# Side-chain replacements in a minibinder against a Corynebacterium DUF2780 protein

The target was a DUF2780 domain-containing protein from Corynebacterium, or possibly one domain of it.

Target sequence: MENILLGSQRPAVVSALTNVAHSVIESTGGITGMALKGGLKTATAVRDDIVPHAIDTLLPDLAAALEPYWNTYSAGGFAGSFGAYLAENSSSVTADLAAIADGYVEGHDIGALKKLYTSARNKGLEVLGKHLGELGDTLEKFA

Starting binder sequence: NKIIELLEELIEAIENDDEEKAFELLEELIKLFKSRNPRFAKHMQDILEIFSNGDEVGDDLKKWATDVIISELEVLLEILKKNQ

The predicted pose of the binder on its target:
Amino acid sequence: MENILLGSQRPAVVSALTNVAHSVIESTGGITGMALKGGLKTATAVRDDIVPHAIDTLLPDLAAALEPYWNTYSAGGFAGSFGAYLAENSSSVTADLAAIADGYVEGHDIGALKKLYTSARNKGLEVLGKHLGELGDTLEKFA
Amino acid sequence: NKIIELLEELIEAIENDDEEKAFELLEELIKLFKSRNPRFAKHMQDILEIFSNGDEVGDDLKKWATDVIISELEVLLEILKKNQ
Repeated sequence: MENILLGSQRPAVVSALTNVAHSVIESTGGITGMALKGGLKTATAVRDDIVPHAIDTLLPDLAAALEPYWNTYSAGGFAGSFGAYLAENSSSVTADLAAIADGYVEGHDIGALKKLYTSARNKGLEVLGKHLGELGDTLEKFA
Repeated sequence: NKIIELLEELIEAIENDDEEKAFELLEELIKLFKSRNPRFAKHMQDILEIFSNGDEVGDDLKKWATDVIISELEVLLEILKKNQ
């Protein structure tokens, strides 16, 4: 999986994951969804391509973090899709994704966006954890 | 700068839990910028809607949304001050 995501298909993977990110926020209702949409609008005001740029930057770490899950899933024995597999392991997958995002924020000077990340982080990760099915299914299409 | 002054007052009102003042400032920002910067005015309308519905949710969610909104406004302030 890692070689596919970081190979010639990388631009298509970044585009597909950008669509997942927007779909996740758009499908999140209530106060949570409205606040996350505001956060995205604010980040986009800093940089128009902030979402695909962040995804492309993080893609090597994401691919590395998901490789063990893919290897176990593809070895067989699980009846569902890769997205269903990630969702069944949502606690550990979300923790691994949180570490990637935290590492990016710690390793880069994102200015005022750091406070926005810190404020939104825990609810944002909870929302992501509820959409690991869409994430995994999207990535499986490239495998 | 008028937008910077209003945003600073808005952040202070939110931090002081002065809901009436926060609504007044949001409405003023929407009115002043609806034609000149409709994306900004829409963002202020969304914040006003979050606060209008905030009493219908639990304290933890309201606090989280408030902290996110304050952080958003601080980023917008930094952008505006840098372009001043």

All structures and binding effects were predicted by computation, not measured.

## Trial 1: I70D and E72V

With I70D and E72V, the binder's grip on the target was predicted to loosen greatly relative to the parent (the best design so far, here the starting one). Both positions lay in binder helix 4. Ile70 had only grazed target Lys115, whereas Asp70 formed a salt bridge with it. Glu72 had rested against target Gly38, Gly39 and Thr42, hydrogen-bonding to the Gly39 backbone, but the shorter Val72 reached only Thr42. Lost packing may have outweighed the new charge pair, although neither replacement was tested alone. Both were discarded.

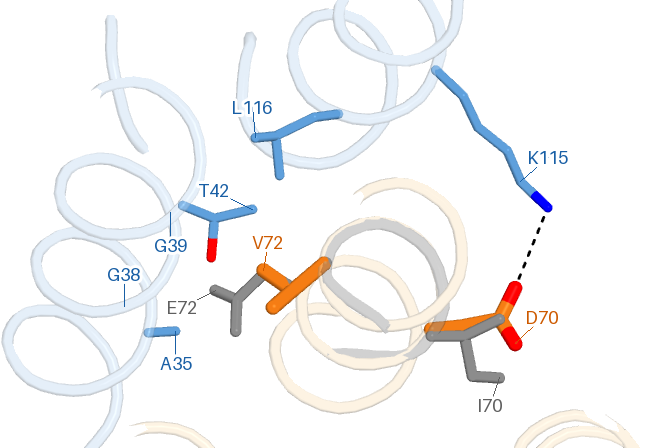
I70D and E72V near target Gly38, Gly39, Thr42 and Lys115, with old side chains in gray, new ones in orange and target residues in blue. In every panel, a dashed line is a polar contact in that particular model; the discussion ignores those that don't recur across predictions.

## Trial 2: E72M

The computed outcome of E72M was a more stable complex. Binder Met72 gave up the hydrogen bond to target Gly39 but still covered Gly38, Gly39 and Thr42, and binder Val75 gained contact with target Leu116. Glycines leave a shallow hollow on a helix surface, which a flexible methionine could plausibly fill without the cost of burying a charge. This variant became the parent.

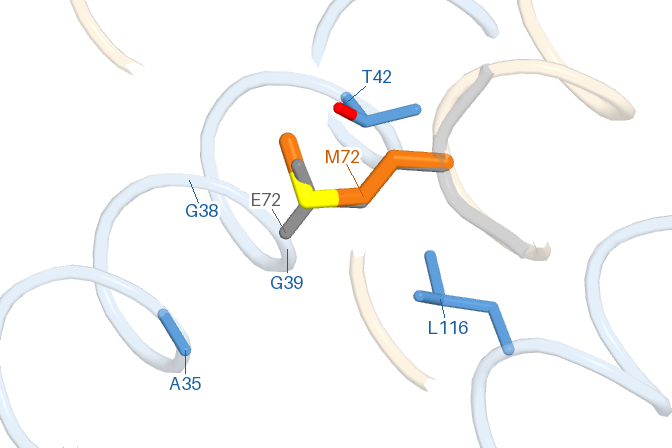
E72M beside target Gly38, Gly39 and Thr42.

## Trial 3: V75L

V75L was expected to leave the binder less able to bind the target. In binder helix 4, Val75 had nestled among target Thr42, Ala112, Leu113 and Leu116. Leu75 kept the first two and reached Val46, but lost both target leucines. Since either side chain is hydrophobic, shape probably decided the matter, with compact valine fitting the recess better. Val75 was retained.

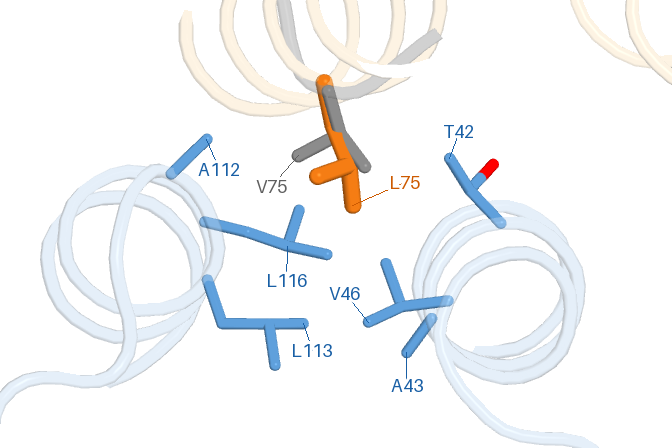
V75L among target Thr42, Val46, Ala112, Leu113 and Leu116.

## Trial 4: E78R

With E78R introduced, the predicted affinity fell sharply. Both side chains lay against target Ala112 from binder helix 4. Farther along that helix, however, Trp64 and Val68 lost contact with target Ala120, and binder Ser71 lost its hydrogen bond to the backbone of target Lys115. Reversing the charge near a lysine-bearing target helix may have shifted how the binder sat. The parent stood.

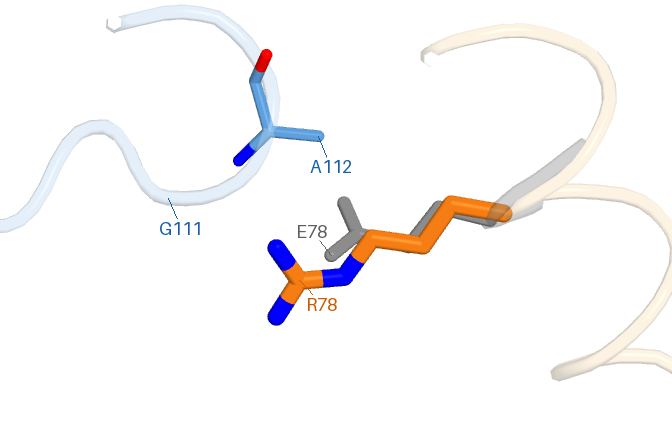
E78R next to target Gly111 and Ala112.

## Trial 5: W64M and S71E

Against the target, the variant carrying W64M and S71E was predicted to perform far worse than the parent. In binder helix 4, Trp64 had spanned target Thr32, Ala35, Leu36, Ala120 and Lys123 and hydrogen-bonded to the Ser119 backbone. Binder Ser71 had hydrogen-bonded to target Lys115 and Ser119. The variant could not be placed reliably on the target, so its contacts were unknown. Removing the broad ring, crowding a glutamate into a close contact, or both could have been responsible. Neither replacement was kept.

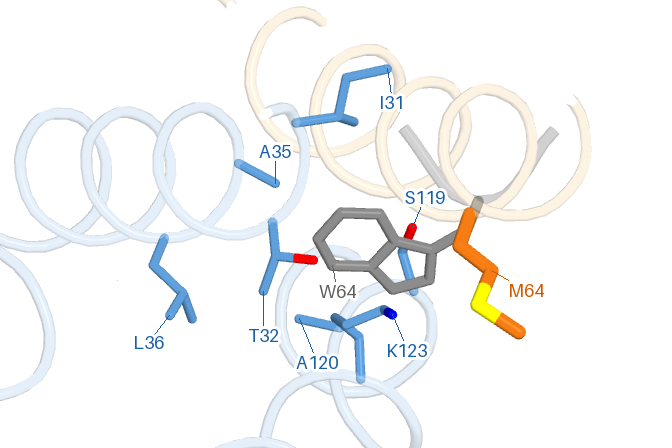
W64M with target Thr32, Ala35, Leu36, Ser119, Ala120 and Lys123.

## Trial 6: E74L

Following E74L, the modelled complex was about equally stable. Glu74, in binder helix 4, had both leaned on target Lys115 and formed a salt bridge with it, while Leu74 preserved only the packing. Exposed salt bridges often contribute little because water competes for both charges, which may explain the tolerance. The parent was unchanged.

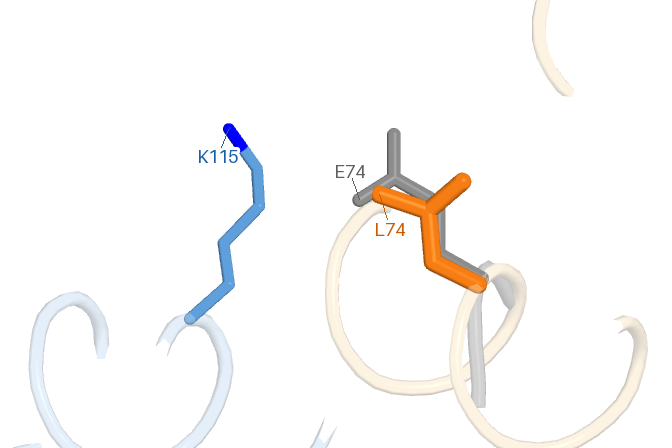
E74L beside target Lys115.

## Trial 7: L61A and A65I

The predicted grip of the variant with L61A and A65I loosened markedly. In binder helix 4, trimming Leu61 removed its contact with target Ile31, while enlarging Ala65 turned a marginal contact with that same residue into firm packing. Binder Trp64 also lost target Ala120, and binder Val68 lost target Ala35. Moving bulk one helical turn apparently unsettled the neighboring contacts, though the two effects could not be separated. The pair was dropped.

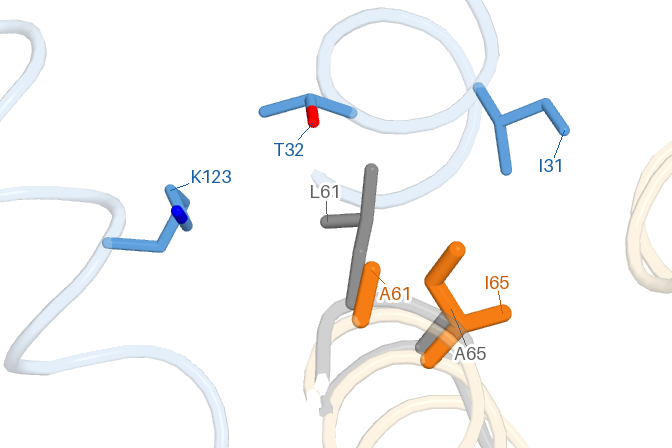
L61A and A65I near target Ile31, Thr32 and Lys123.

## Trial 8: V57K and D67E

The computed outcome of V57K with D67E was a strongly destabilized complex. Val57, in a binder loop, had rested on target Ile31, whereas Lys57 found no lasting partner. In binder helix 4, position 67 only brushed target Ser119, whether as aspartate or glutamate. Loss of hydrophobic cover over Ile31 was a plausible cause, but a contribution from D67E could not be excluded. Neither was carried forward.

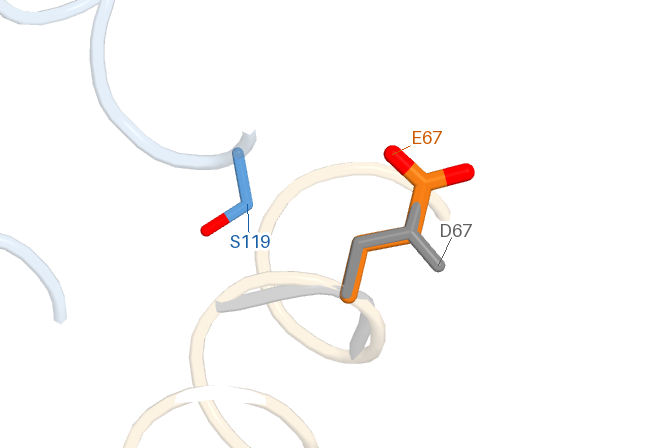
D67E near target Ser119.

## Trial 9: I79V

I79V was expected to leave the binder about as able to bind as before. Near the end of binder helix 4, Val79 met target Ala45 and Val46 just as Ile79 had. This small nonpolar patch seemed not to need the extra carbon of isoleucine. With no clear gain, Ile79 stayed.

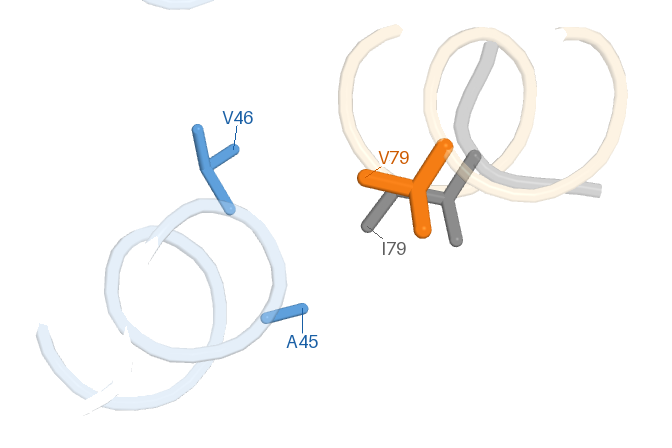
I79V against target Ala45 and Val46.

## Trial 10: N53S

With N53S introduced, the predicted affinity held roughly steady. Asn53, in binder helix 3, had lain against target Ile31, while the shorter serine only skimmed Ile31 and Met34. A polar side chain probably gained little from these hydrophobic partners, so withdrawing it cost little. The parent was retained.

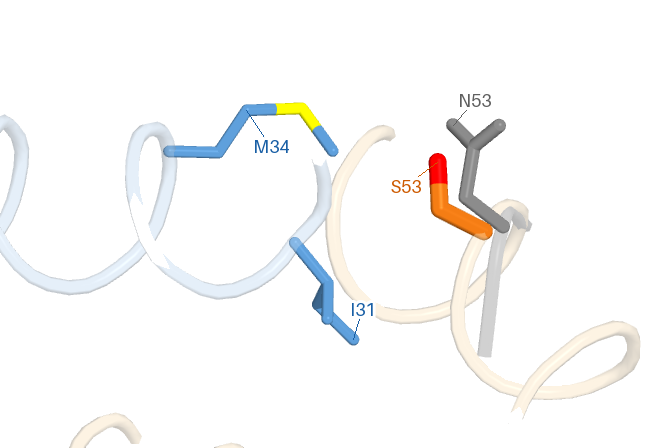
N53S near target Ile31 and Met34.

## Trial 11: E49L and W64S

Against the target, the variant with E49L and W64S performed far worse than the parent in the predictions. Glu49, in binder helix 3, had contacted target Met34, and binder Trp64 had bridged the target helices bearing Ala35 and Ala120. No dependable bound arrangement emerged for the variant. As in trial 5, this accompanied removal of the tryptophan, suggesting an anchoring role, although a second replacement was present each time. Both changes were rejected.

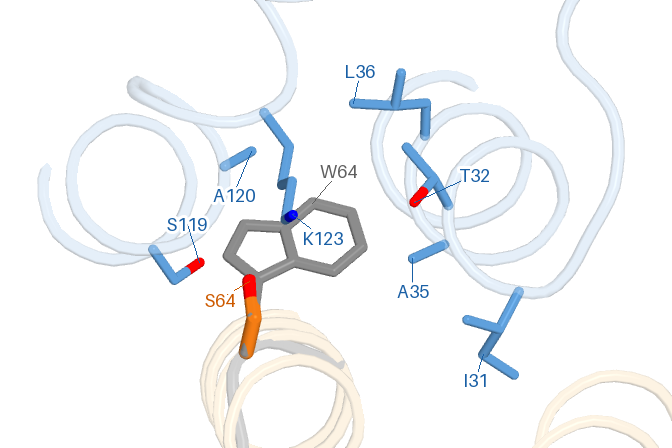
W64S with target Thr32, Ala35, Leu36, Ser119, Ala120 and Lys123.

## Trial 12: M72T

Following M72T, the modelled complex was much less stable. Binder Thr72 held on to target Thr42 but no longer reached Gly38 or Gly39, and binder Val75 lost target Leu116. Threonine, like the valine of trial 1, is short and branches close to the backbone. Both left the glycines uncovered where glutamate and methionine had covered them, so reach appeared to matter here. Met72 was kept.

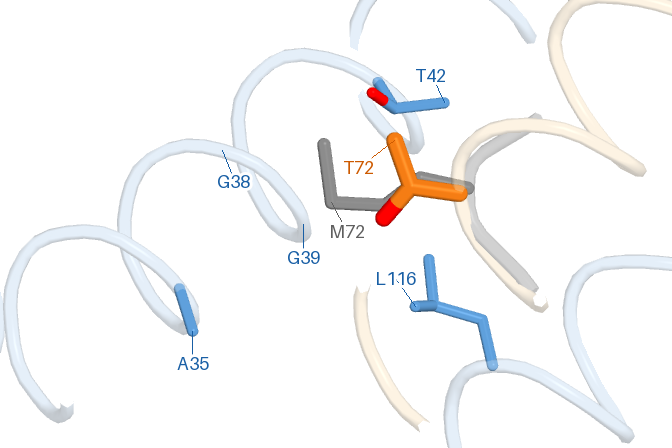
M72T beside target Gly38, Gly39, Thr42 and Leu116.

## Trial 13: E74V

The predicted grip of the E74V variant neither tightened nor loosened appreciably. Binder Val74 lay against target Lys115 without the former salt bridge, again suggesting that this charge pair was dispensable. Binder Val75 lost target Leu116 here too, so that loss alone was unlikely to explain trial 12. The parent kept Glu74.

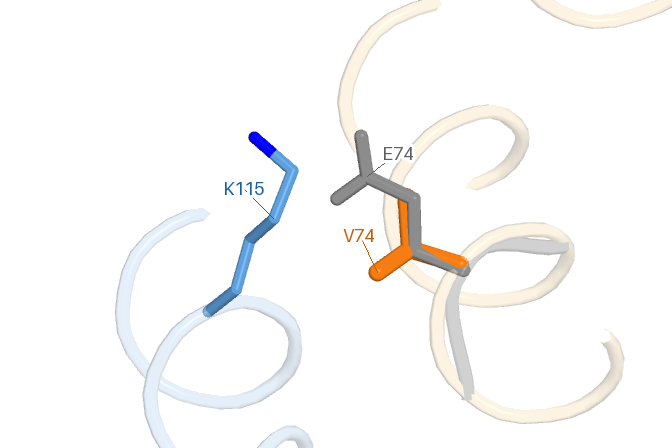
E74V beside target Lys115.

## Trial 14: S71G

The computed outcome of S71G was stabilization of the complex. Binder Ser71 had packed against target Lys115 and Leu116, with hydrogen bonds to Ser119 and the Lys115 backbone. Gly71 made only glancing contact, and the salt bridge from binder Glu74 disappeared. In exchange, the backbone of binder Asp67 hydrogen-bonded to target Ser119, and binder Asn53 met target Met34. Although glycine usually weakens a helix, removing the side chain may have let the two surfaces settle together more comfortably. This variant, also carrying E72M, became the parent.

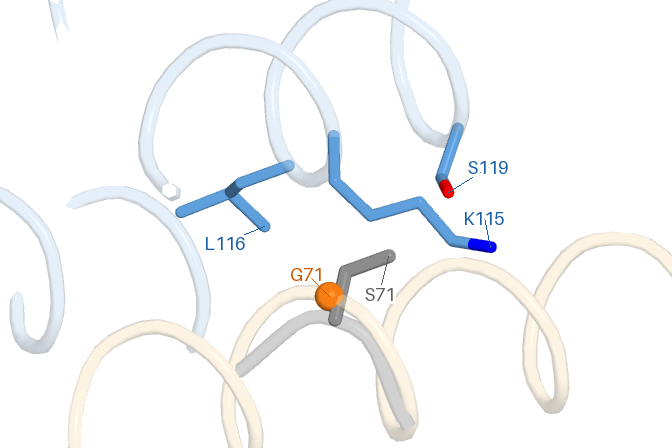
S71G facing target Lys115, Leu116 and Ser119.

## Trial 15: H43N

H43N was expected to leave the binder's ability to bind essentially as it was. His43, in binder helix 3, had leaned on target Lys41, whereas the smaller Asn43 merely grazed Lys41 and Thr42. The histidine contact therefore seemed to contribute little. The parent remained in place.

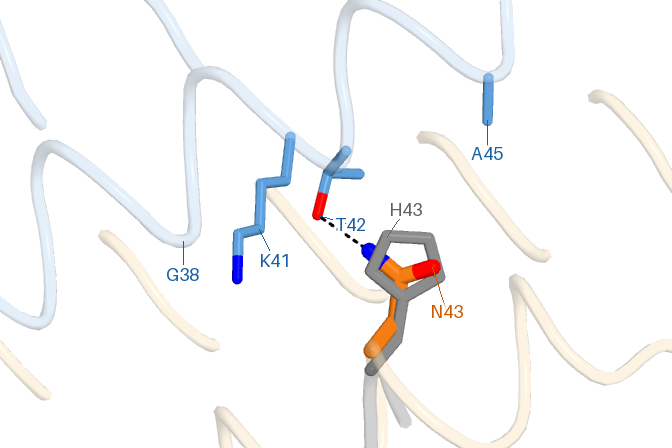
H43N near target Gly38, Lys41, Thr42 and Ala45.

## Trial 16: R39Q

With R39Q introduced, the computed affinity stayed about level. Arg39, in binder helix 3, had made only marginal contact with target Asp48, and Gln39 made no persistent contact. Arginine can pair with aspartate, but any such attraction at this edge of the site appeared to be worth little. Arg39 was retained.

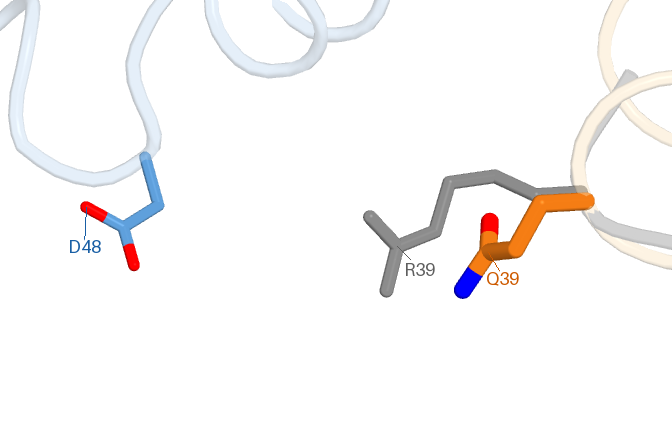
R39Q near target Asp48.

## Trial 17: H43N and F51Y

Against the target, the variant with H43N and F51Y was predicted to outperform the parent. In binder helix 3, Asn43 traded the histidine's packing on target Lys41 for light contact with Lys41, Thr42 and Ala45. Neither phenylalanine nor tyrosine at binder position 51 engaged the target steadily, although nearby Asn53 gained packing on target Ile31. Because H43N alone had been neutral, the gain pointed to F51Y, by itself or in concert with Asn43. The direct contacts did not explain it. Both replacements were kept.

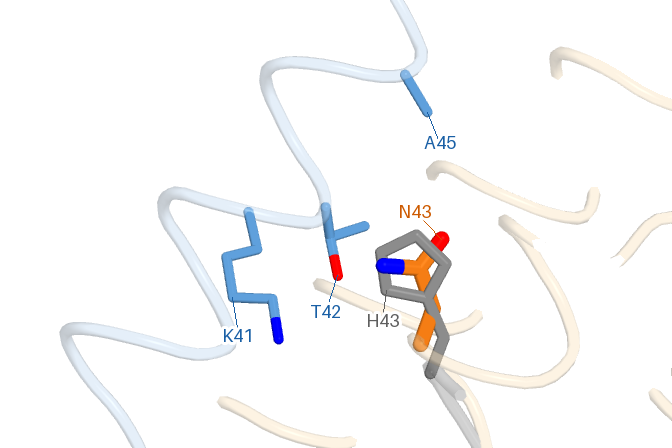
H43N near target Lys41, Thr42 and Ala45.

## The final design and what the target favored

The best design carried H43N, F51Y, S71G and E72M, and was predicted to bind far better than the starting binder.

Final sequence: NKIIELLEELIEAIENDDEEKAFELLEELIKLFKSRNPRFAKNMQDILEIYSNGDEVGDDLKKWATDVIIGMLEVLLEILKKNQ

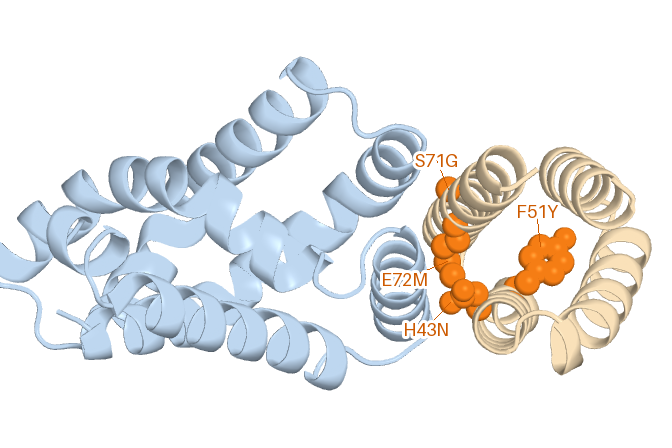
The whole final complex, with the target in pale blue, the binder in pale orange and the side chains that differ from the start as orange spheres.

The predictions favored a largely hydrophobic face on binder helix 4, laid across two helical stretches of the target. Its apparent anchor was the broad aromatic ring of Trp64, beside Val68. Binder position 72 did best with a long, uncharged methionine over target Gly38 and Gly39, position 71 with glycine, and position 75 with compact valine against target Leu113 and Leu116. Binder Leu76 and either isoleucine or valine at position 79 extended this face over target Thr42, Ala45 and Val46.

Around that core, the favored designs kept nonpolar Val57 and Leu61 and small Ala65 against target Ile31, though this evidence came from paired replacements. Glutamate was preferred to arginine at binder position 78, and Tyr51 helped, at least alongside Asn43, probably indirectly. Binder positions 39, 43, 53 and 74 tolerated the replacements tried, while the salt bridge from binder Asp46 to target Lys41 went untested.

The predictions argued against removing the binder's tryptophan, placing short branched side chains at position 72, enlarging Val75 to leucine or reversing the charge at position 78. Overall, they favored a close fit of shape over added hydrogen bonds or salt bridges.